The binder, a nanobody, covered a surface of a bacterial endonuclease made up of a largely nonpolar stretch of strand, a neighbouring helix bearing acidic side chains, an arginine patch and the C-terminal tail.

Target sequence: MKHWFVYMVRCADRSLYTGIATDVDRRVEEHNSTGNLGAKYTRARQPVNLVYSETAESRSEASKREYKIKKMTKLAKEKLITST

Starting binder: QVQLVESGGGLVQAGGSLRLSCGASGTFIRIYNTGWYRQASGKQRELVASIERSGITDYADSVKGRFTISRDNAKNTVYLQMNSLKPEDTAVYYCKALIYDRGRSEHYWGQGTQVTVSS

Predicted complex (target, then binder):
Amino acid sequence: MKHWFVYMVRCADRSLYTGIATDVDRRVEEHNSTGNLGAKYTRARQPVNLVYSETAESRSEASKREYKIKKMTKLAKEKLITST
Amino acid sequence: QVQLVESGGGLVQAGGSLRLSCGASGTFIRIYNTGWYRQASGKQRELVASIERSGITDYADSVKGRFTISRDNAKNTVYLQMNSLKPEDTAVYYCKALIYDRGRSEHYWGQGTQVTVSS
Repeated sequence: MKHWFVYMVRCADRSLYTGIATDVDRRVEEHNSTGNLGAKYTRARQPVNLVYSETAESRSEASKREYKIKKMTKLAKEKLITST
Repeated sequence: QVQLVESGGGLVQAGGSLRLSCGASGTFIRIYNTGWYRQASGKQRELVASIERSGITDYADSVKGRFTISRDNAKNTVYLQMNSLKPEDTAVYYCKALIYDRGRSEHYWGQGTQVTVSS
């Protein structure tokens, strides 16, 4: 069964970028690549490092969760990263 | 299966020092960010210190200047050096790490280690 993850990376300017992937480590490598494999936002702010990951039951659930996280303030995202 | 194991807790007098260790077990794992948390009796668990894969650290105001987080990537171990301990530092200390293992990146918690600081 393929697992979906909702993740956040810390960019070089200390901002956070949220995405979904089935292989978060490969996706982070893509964000850090010299080509167009990553996102425009992260390409401008390399290197990026993984700081948060959670599993989702499906791509649809991952997308819903991604949307919710993207709408959070930076403070709320930082609290999620360090949540108990 | 990946496991985190804390060690180094114990009873110490105020003004003393302890060093906590958080070791990650597993073959072919990668550790991203790690945090030390503590929970005093009747209180919520709180972040004490964190270290990102880049090496950047952050500390709770209550421990700045007294505690130092560090890591040894060769041993997959993160440390918390606790100096100038106060009775208020008494708590169960937990490590939490974001770990990659065979295609999965997930958060893991250790079991906790008790730190007791007597006056």

Residues are numbered sequentially along each chain, without an antibody numbering scheme. All structures and outcomes came from computational prediction, and none from an assay. Each trial mutated the current lead, initially the starting binder, and was compared with it.

## Trial 1

Lys96→Asp and His107→Pro replaced CDR3 residues that hydrogen-bonded to the target backbone at Ser83 and Ser53, respectively. In this binder, the pair sharply reduced predicted binding. No reliable pose emerged. Neither new side chain can donate those bonds, and proline may have distorted the loop, but their effects were not separated.

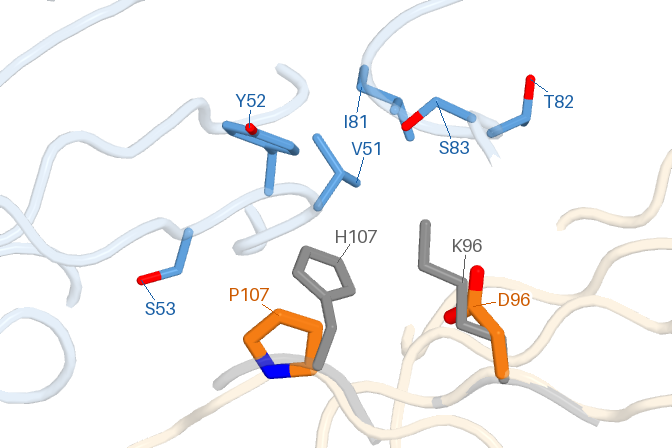
Lys96→Asp and His107→Pro are overlaid on the earlier pose near target Ser53 and Ser83, with old side chains gray, new ones orange and target residues blue. Here and below, any dashes link polar atoms that lie close in one sampled model; only those that persist from model to model count as bonds in the text.

## Trial 2

Asn33→Ser (CDR1) was paired with Ser105→Ala (CDR3). Asn33 had touched target Val51 and hydrogen-bonded to its backbone, while Ser105 had bonded to target Asp25 and Ser53. The mutations rendered the modelled binder less sticky. Ser33 made no stable contact, and Ala105 kept only its backbone bond to Ser53. Either loss could have been responsible.

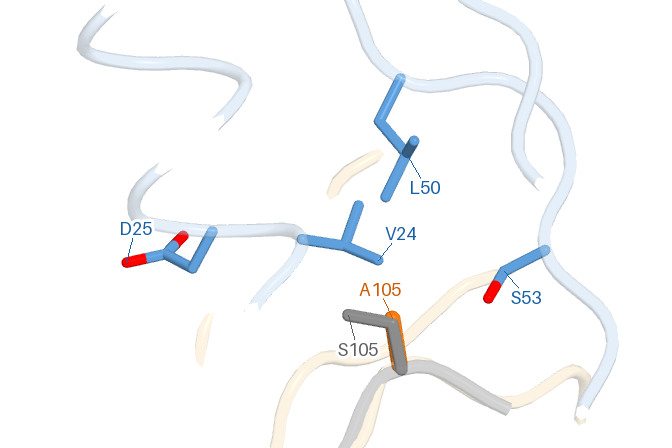
Ser105→Ala is shown with target Asp25 and Ser53.

## Trial 3

The binder was altered by Tyr100→Phe, in a CDR3 residue lying against target Asp25. Its predicted grip was greatly loosened. Phe100 still touched Asp25, but binder Glu52 lost its salt bridge to target Arg14, and framework contacts with target Thr84 disappeared. The local contacts did not explain so large an effect.

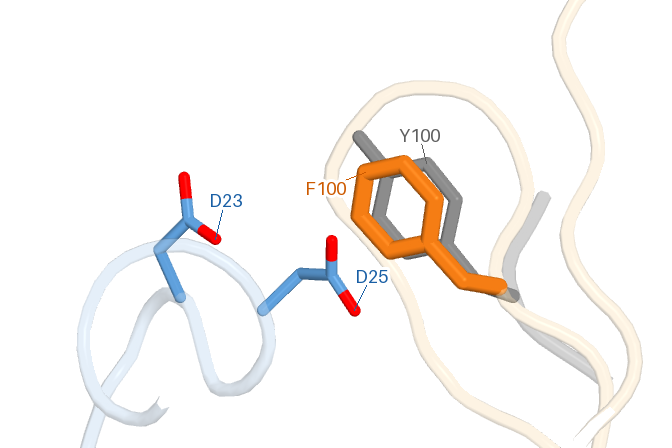
Tyr100→Phe is shown with target Asp23 and Asp25.

## Trial 4

Glu52→Asp shortened a CDR2 residue that formed salt bridges with target Arg10 and Arg14, and Tyr100→Val shrank the side chain against target Asp25. Together they markedly reduced predicted binding. Val100 still met Asp25, whereas Asp52 only grazed target Arg14 and Asn49. Aspartate was probably too short to bridge the arginines, although valine may have contributed.

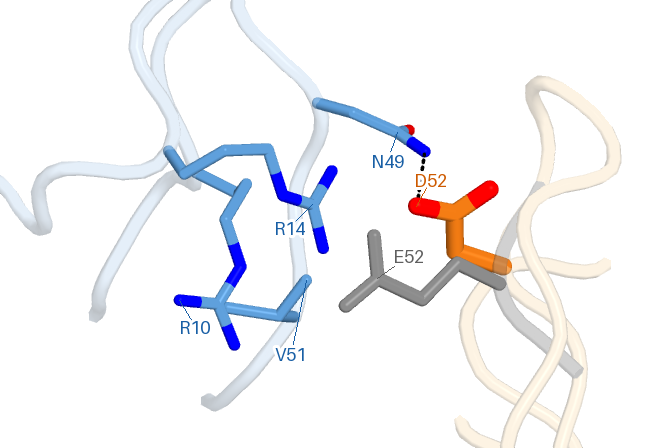
Glu52→Asp is shown with target Arg10 and Arg14.

## Trial 5

Glu52→Ser removed the charge facing the target arginines, and Ser105→Ala the hydroxyl bonded to target Asp25. The variant was predicted to be far less sticky. It could not be placed confidently on the target. Losing polar partners for separate patches was a plausible cause.

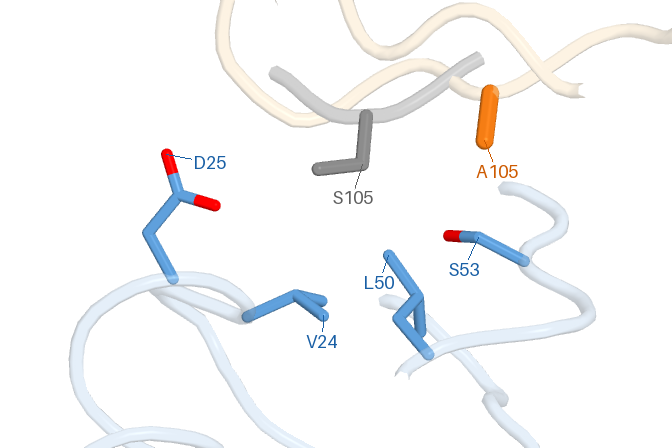
Ser105→Ala is shown with target Val24, Asp25 and Ser53.

## Trial 6

CDR3 was altered by Arg104→Leu and His107→Ser. Arg104 had rested on target His3 and Phe5, hydrogen-bonding to the former, and His107 had bonded to the backbone of target Ser53. The computed grip was loosened. Leu104 preserved the packing without the bond, and Ser107 had no lasting contact. The lost hydrogen bonds may have mattered, but neither mutation could be singled out.

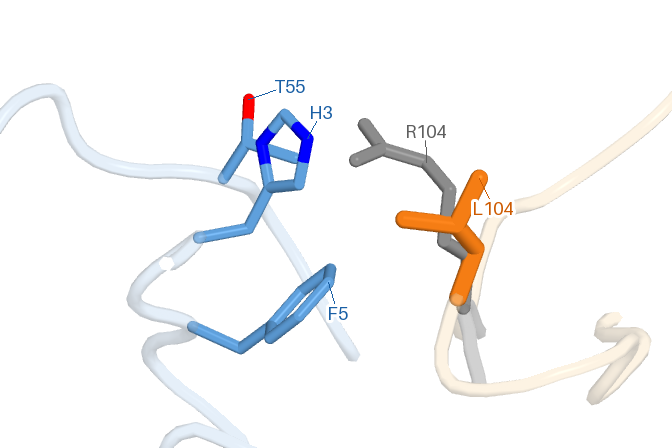
Arg104→Leu is shown with target His3 and Phe5.

## Trial 7

Ile56→Trp enlarged a CDR2 residue resting on target Arg14, and Tyr100→Phe changed the ring against target Asp25. The pair boosted predicted binding and became part of the current lead. Both residues kept their partners. Because Tyr100→Phe alone had fared badly, the gain pointed to Trp56, whose broad indole ring could offer arginine more surface and a cation–π interaction.

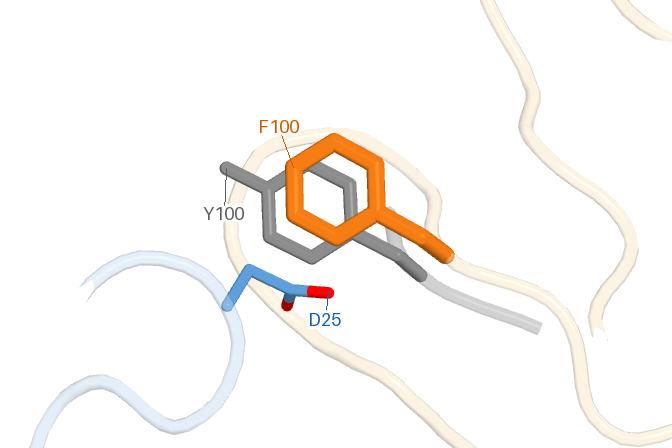
Tyr100→Phe is shown with target Asp25.

## Trial 8

Asn33→Ile replaced a residue that, in the current lead, touched target Val51 without its earlier hydrogen bond. The mutation rendered the modelled binder stickier and was carried forward. Ile33 also packed against Val51, and a branched hydrocarbon probably suited that nonpolar neighbour better than an amide did.

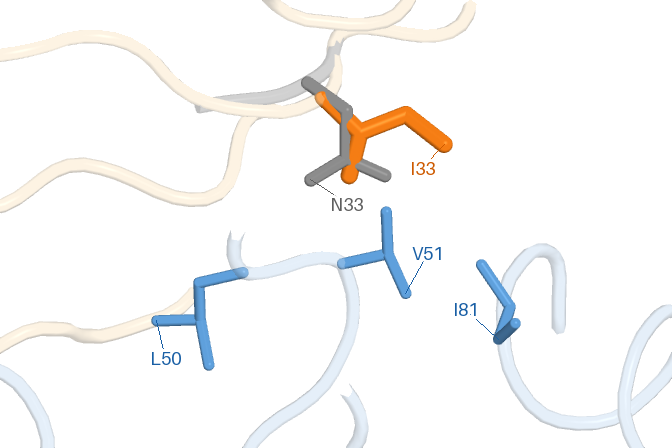
Asn33→Ile is shown with target Leu50, Val51 and Ile81.

## Trial 9

The binder was altered by Leu98→Ser, in a CDR3 residue lying across target Leu50, Val51 and Tyr52. Its predicted grip was greatly loosened. Ser98 made no stable contact, and the pose shifted, bringing binder Glu52 near the like charge of target Glu78. Leucine apparently provided a hydrophobic anchor that a small polar residue could not.

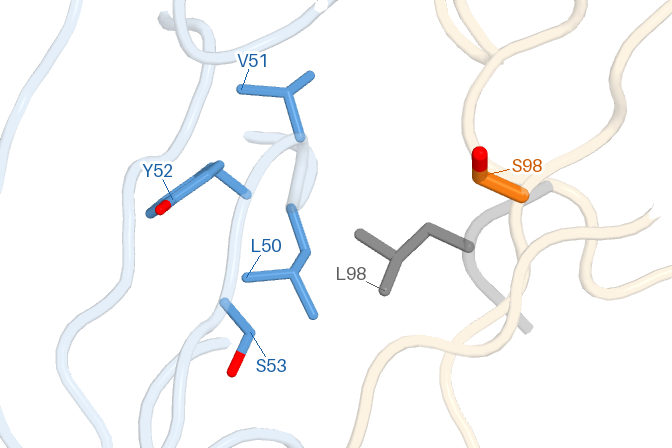
Leu98→Ser is shown with target Leu50, Val51 and Tyr52.

## Trial 10

Ser105→Glu replaced a hydrogen-bond partner of target Asp25. In this binder, it reduced predicted binding. Glu105 reached target Val24 and Leu50 and bonded to the Asp25 backbone, but its charge lay close to that aspartate's own. Repulsion probably outweighed the added contacts.

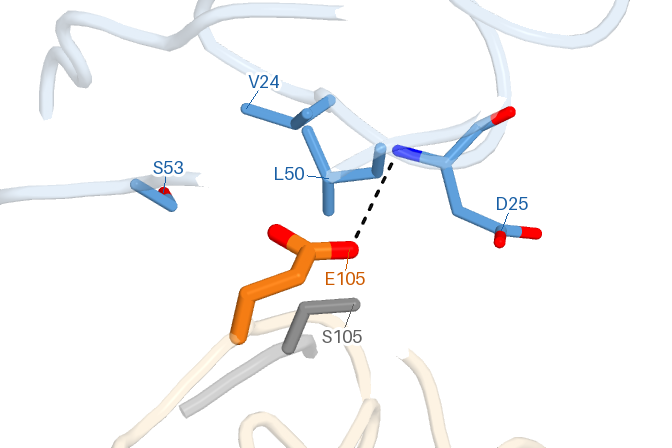
Ser105→Glu is shown with target Val24, Asp25 and Leu50.

## Trial 11

Tyr32→Glu (CDR1) accompanied Leu98→Ala. Tyr32 had bonded to target Asp25 and rested on Leu50, while Leu98 had covered target Leu50 through Tyr52. The pair rendered the modelled binder far less sticky. Glu32 only brushed Leu50, Ala98 lost steady contact, and the pose moved. This resembled Leu98→Ser, though an acid near Asp25 may have added to the penalty.

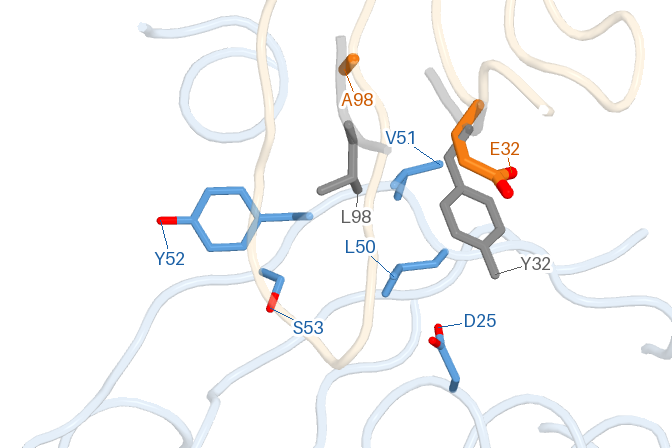
Tyr32→Glu and Leu98→Ala are shown with target Asp25, Leu50, Val51 and Tyr52.

## Trial 12

CDR2 was altered by Ser54→His, where serine had only grazed target Arg14 and Asn49. The computed grip was loosened. His54 packed against Asn49, and binder Ser105 gained a backbone bond to target Asp25, so the contacts did not account for the decline.

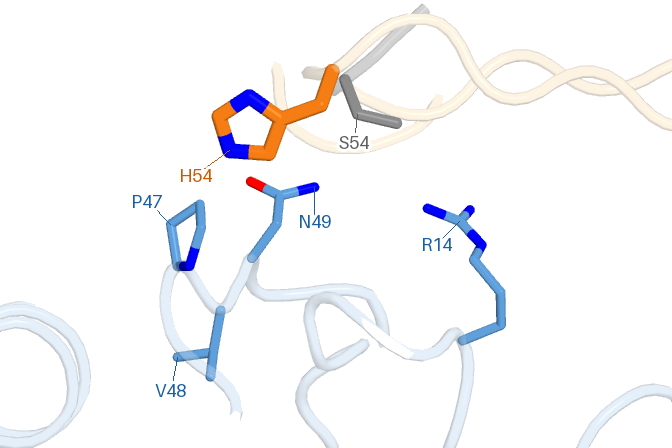
Ser54→His is shown with target Arg14 and Asn49.

## Trial 13

Phe100→Thr replaced the ring against target Asp25. It boosted predicted binding and joined the current lead. Thr100 both touched and hydrogen-bonded to Asp25, and the backbone of binder Gly103 gained bonds to target Val24 and Asp25, while binder Tyr32 and Ser105 gave up theirs to Asp25. A short hydroxyl-bearing side chain probably satisfied the carboxylate while letting the loop settle against the helix.

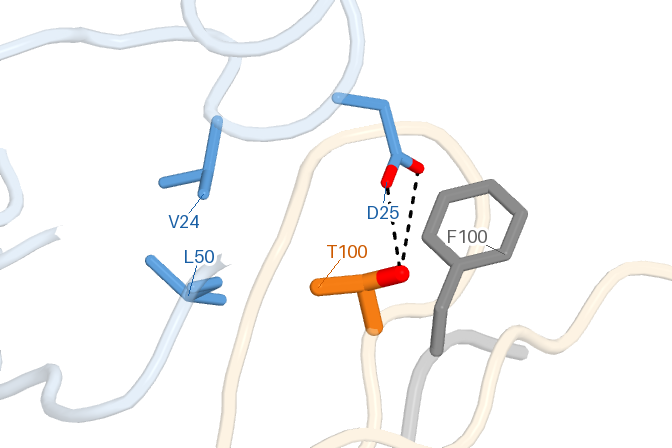
Phe100→Thr is shown with target Val24, Asp25 and Leu50.

## Trial 14

Glu52→Gln neutralized the partner of target Arg10 and Arg14, and His107→Ile replaced a residue by then scarcely touching target Tyr52 and Ser53. The variant was predicted to be much less sticky. No dependable pose was found. Glutamine has glutamate's length, so the lost charge was a likely cause, although Ile107 was not excluded.

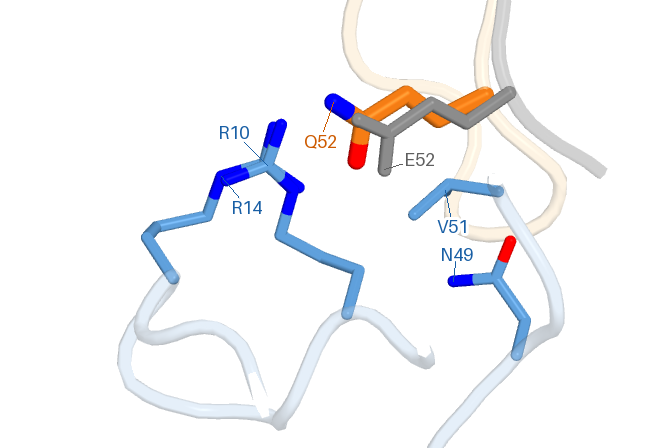
Glu52→Gln is overlaid on the earlier pose beside target Arg10 and Arg14.

## Trial 15

CDR1 was altered by Arg30→Val. Arg30 had formed a salt bridge with target Asp25 in the starting binder, but now only brushed Asp25 and Glu29. The predicted grip stayed about as it was, and the mutation was not kept. Val30 also skimmed Asp25, suggesting that this position had become peripheral.

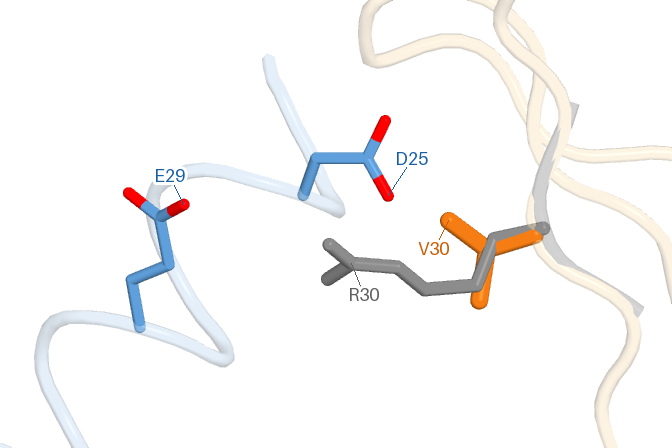
Arg30→Val is shown with target Asp25 and Glu29.

## Trial 16

Arg104→Ser shortened the residue resting on target His3 and Phe5. It did not appreciably alter predicted binding, and the current lead retained arginine. Ser104 still touched Phe5, so the long side chain and its His3 contact seemed dispensable in this design.

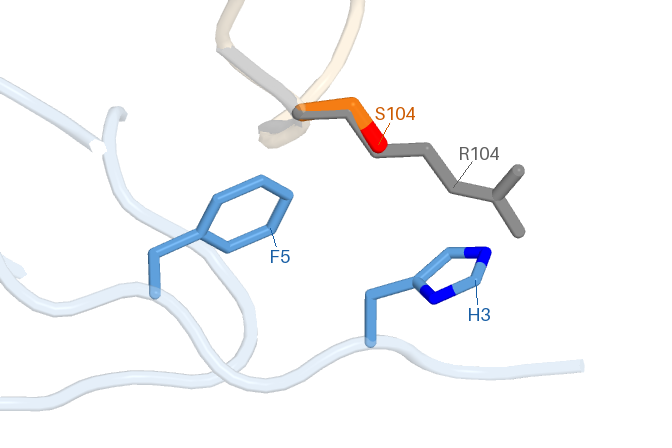
Arg104→Ser is shown with target His3 and Phe5.

## Trial 17

Ile33→Glu put a charge in the residue packed against target Val51. It rendered the modelled binder far less sticky. Glu33 left Val51 and only grazed target Leu50, probably because a carboxylate is costly to bury against nonpolar surface.

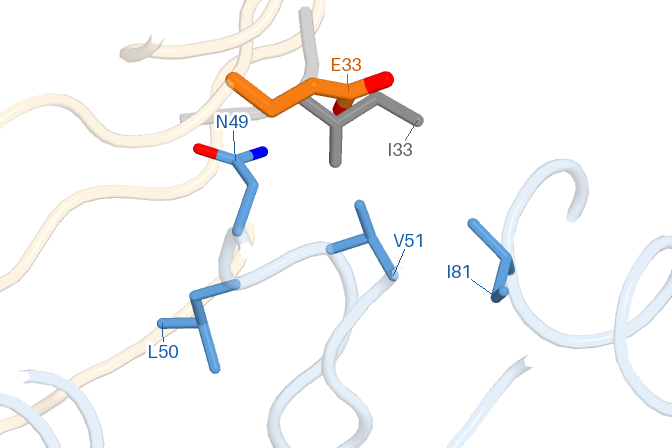
Ile33→Glu is shown with target Leu50 and Val51.

## Trial 18

The binder was altered by Arg30→Gln and Ser105→Arg. Arg30 had brushed target Asp25 and Glu29, and Ser105 had bonded to target Ser53. The computed grip was greatly loosened. Gln30 made no steady contact. Arg105 kept the Ser53 bond and formed a salt bridge with Asp25, but binder Thr100 lost Asp25 and binder Leu98 lost target Val51. As position 30 had tolerated valine, crowding by Arg105 seemed the likelier cause.

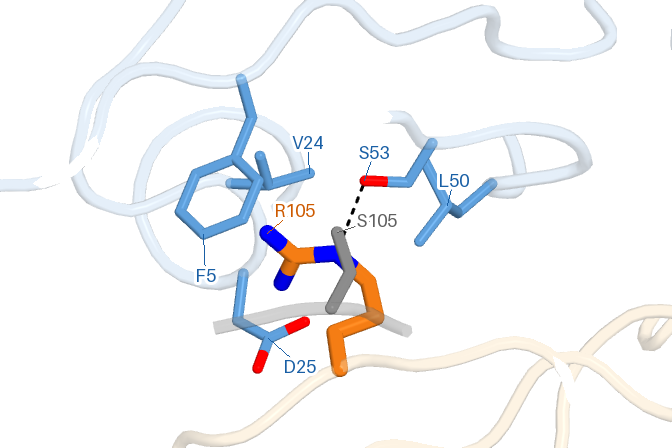
Ser105→Arg is shown with target Val24, Asp25 and Ser53.

## Trial 19

Tyr32→Arg replaced a residue resting on target Leu50, and Glu52→Ser removed the partner of target Arg10 and Arg14. Together they sharply reduced predicted binding. In a shifted pose, Arg32 formed a salt bridge with target Asp25, Ser52 touched target Asn49, and binder Ile33 left target Val51. The new bridge apparently could not offset the lost contacts, though the mutations were not tested separately.

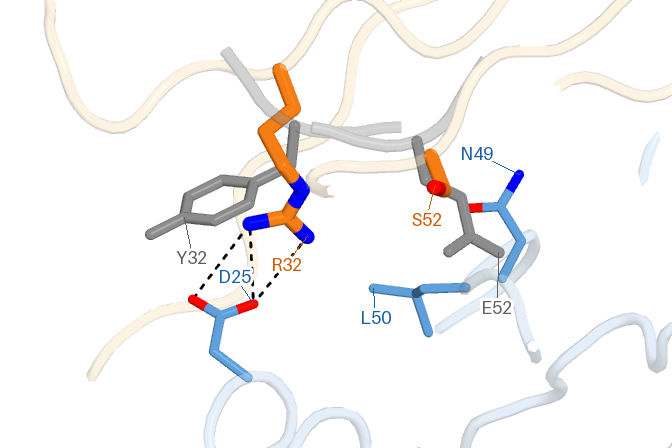
Tyr32→Arg and Glu52→Ser are shown near target Asp25, Asn49 and Leu50, with the old binder overlaid on the new pose.

## The final design

The best design was that of trial 13, differing from the start by Asn33→Ile, Ile56→Trp and Tyr100→Thr. It had a confidently modelled interface and was predicted to bind far better than the starting binder.

Final sequence: QVQLVESGGGLVQAGGSLRLSCGASGTFIRIYITGWYRQASGKQRELVASIERSGWTDYADSVKGRFTISRDNAKNTVYLQMNSLKPEDTAVYYCKALITDRGRSEHYWGQGTQVTVSS

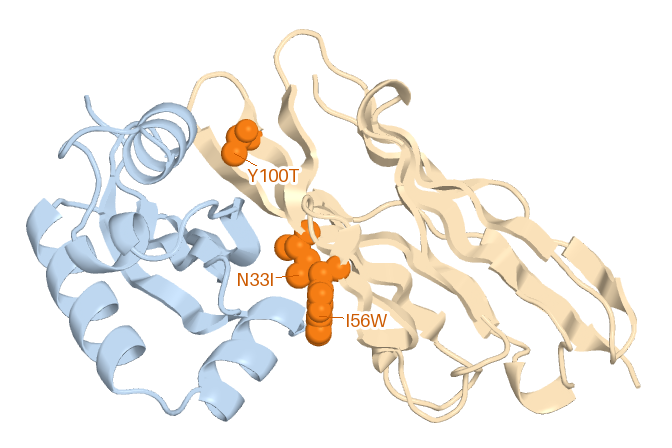
The final complex is shown with the target pale blue, the binder pale orange and the changed side chains as orange spheres.

## What the predictions favored

On the target's Leu50–Tyr52 strand, the predictions favored nonpolar packing from binder Leu98 and Ile33, flanked by Tyr32. At target Arg10 and Arg14, they favored the reach and charge of binder Glu52, with aromatic Trp56 against Arg14. Every replacement of Glu52 fared far worse, although each came with a second mutation.

At target Asp25, they favored a compact hydrogen-bond donor, binder Thr100, with position 105 kept as serine. Binder Tyr37, Arg45, Leu47, Lys96 and Trp109 held the target's tail, but none was tested alone. Binder positions 30 and 104 each tolerated a smaller residue.

The predictions disfavored shrinking binder Leu98, placing an acid against target Val51 or beside Asp25, and putting histidine at binder position 54. Variants that gained an arginine salt bridge to Asp25 while losing established packing also fared poorly.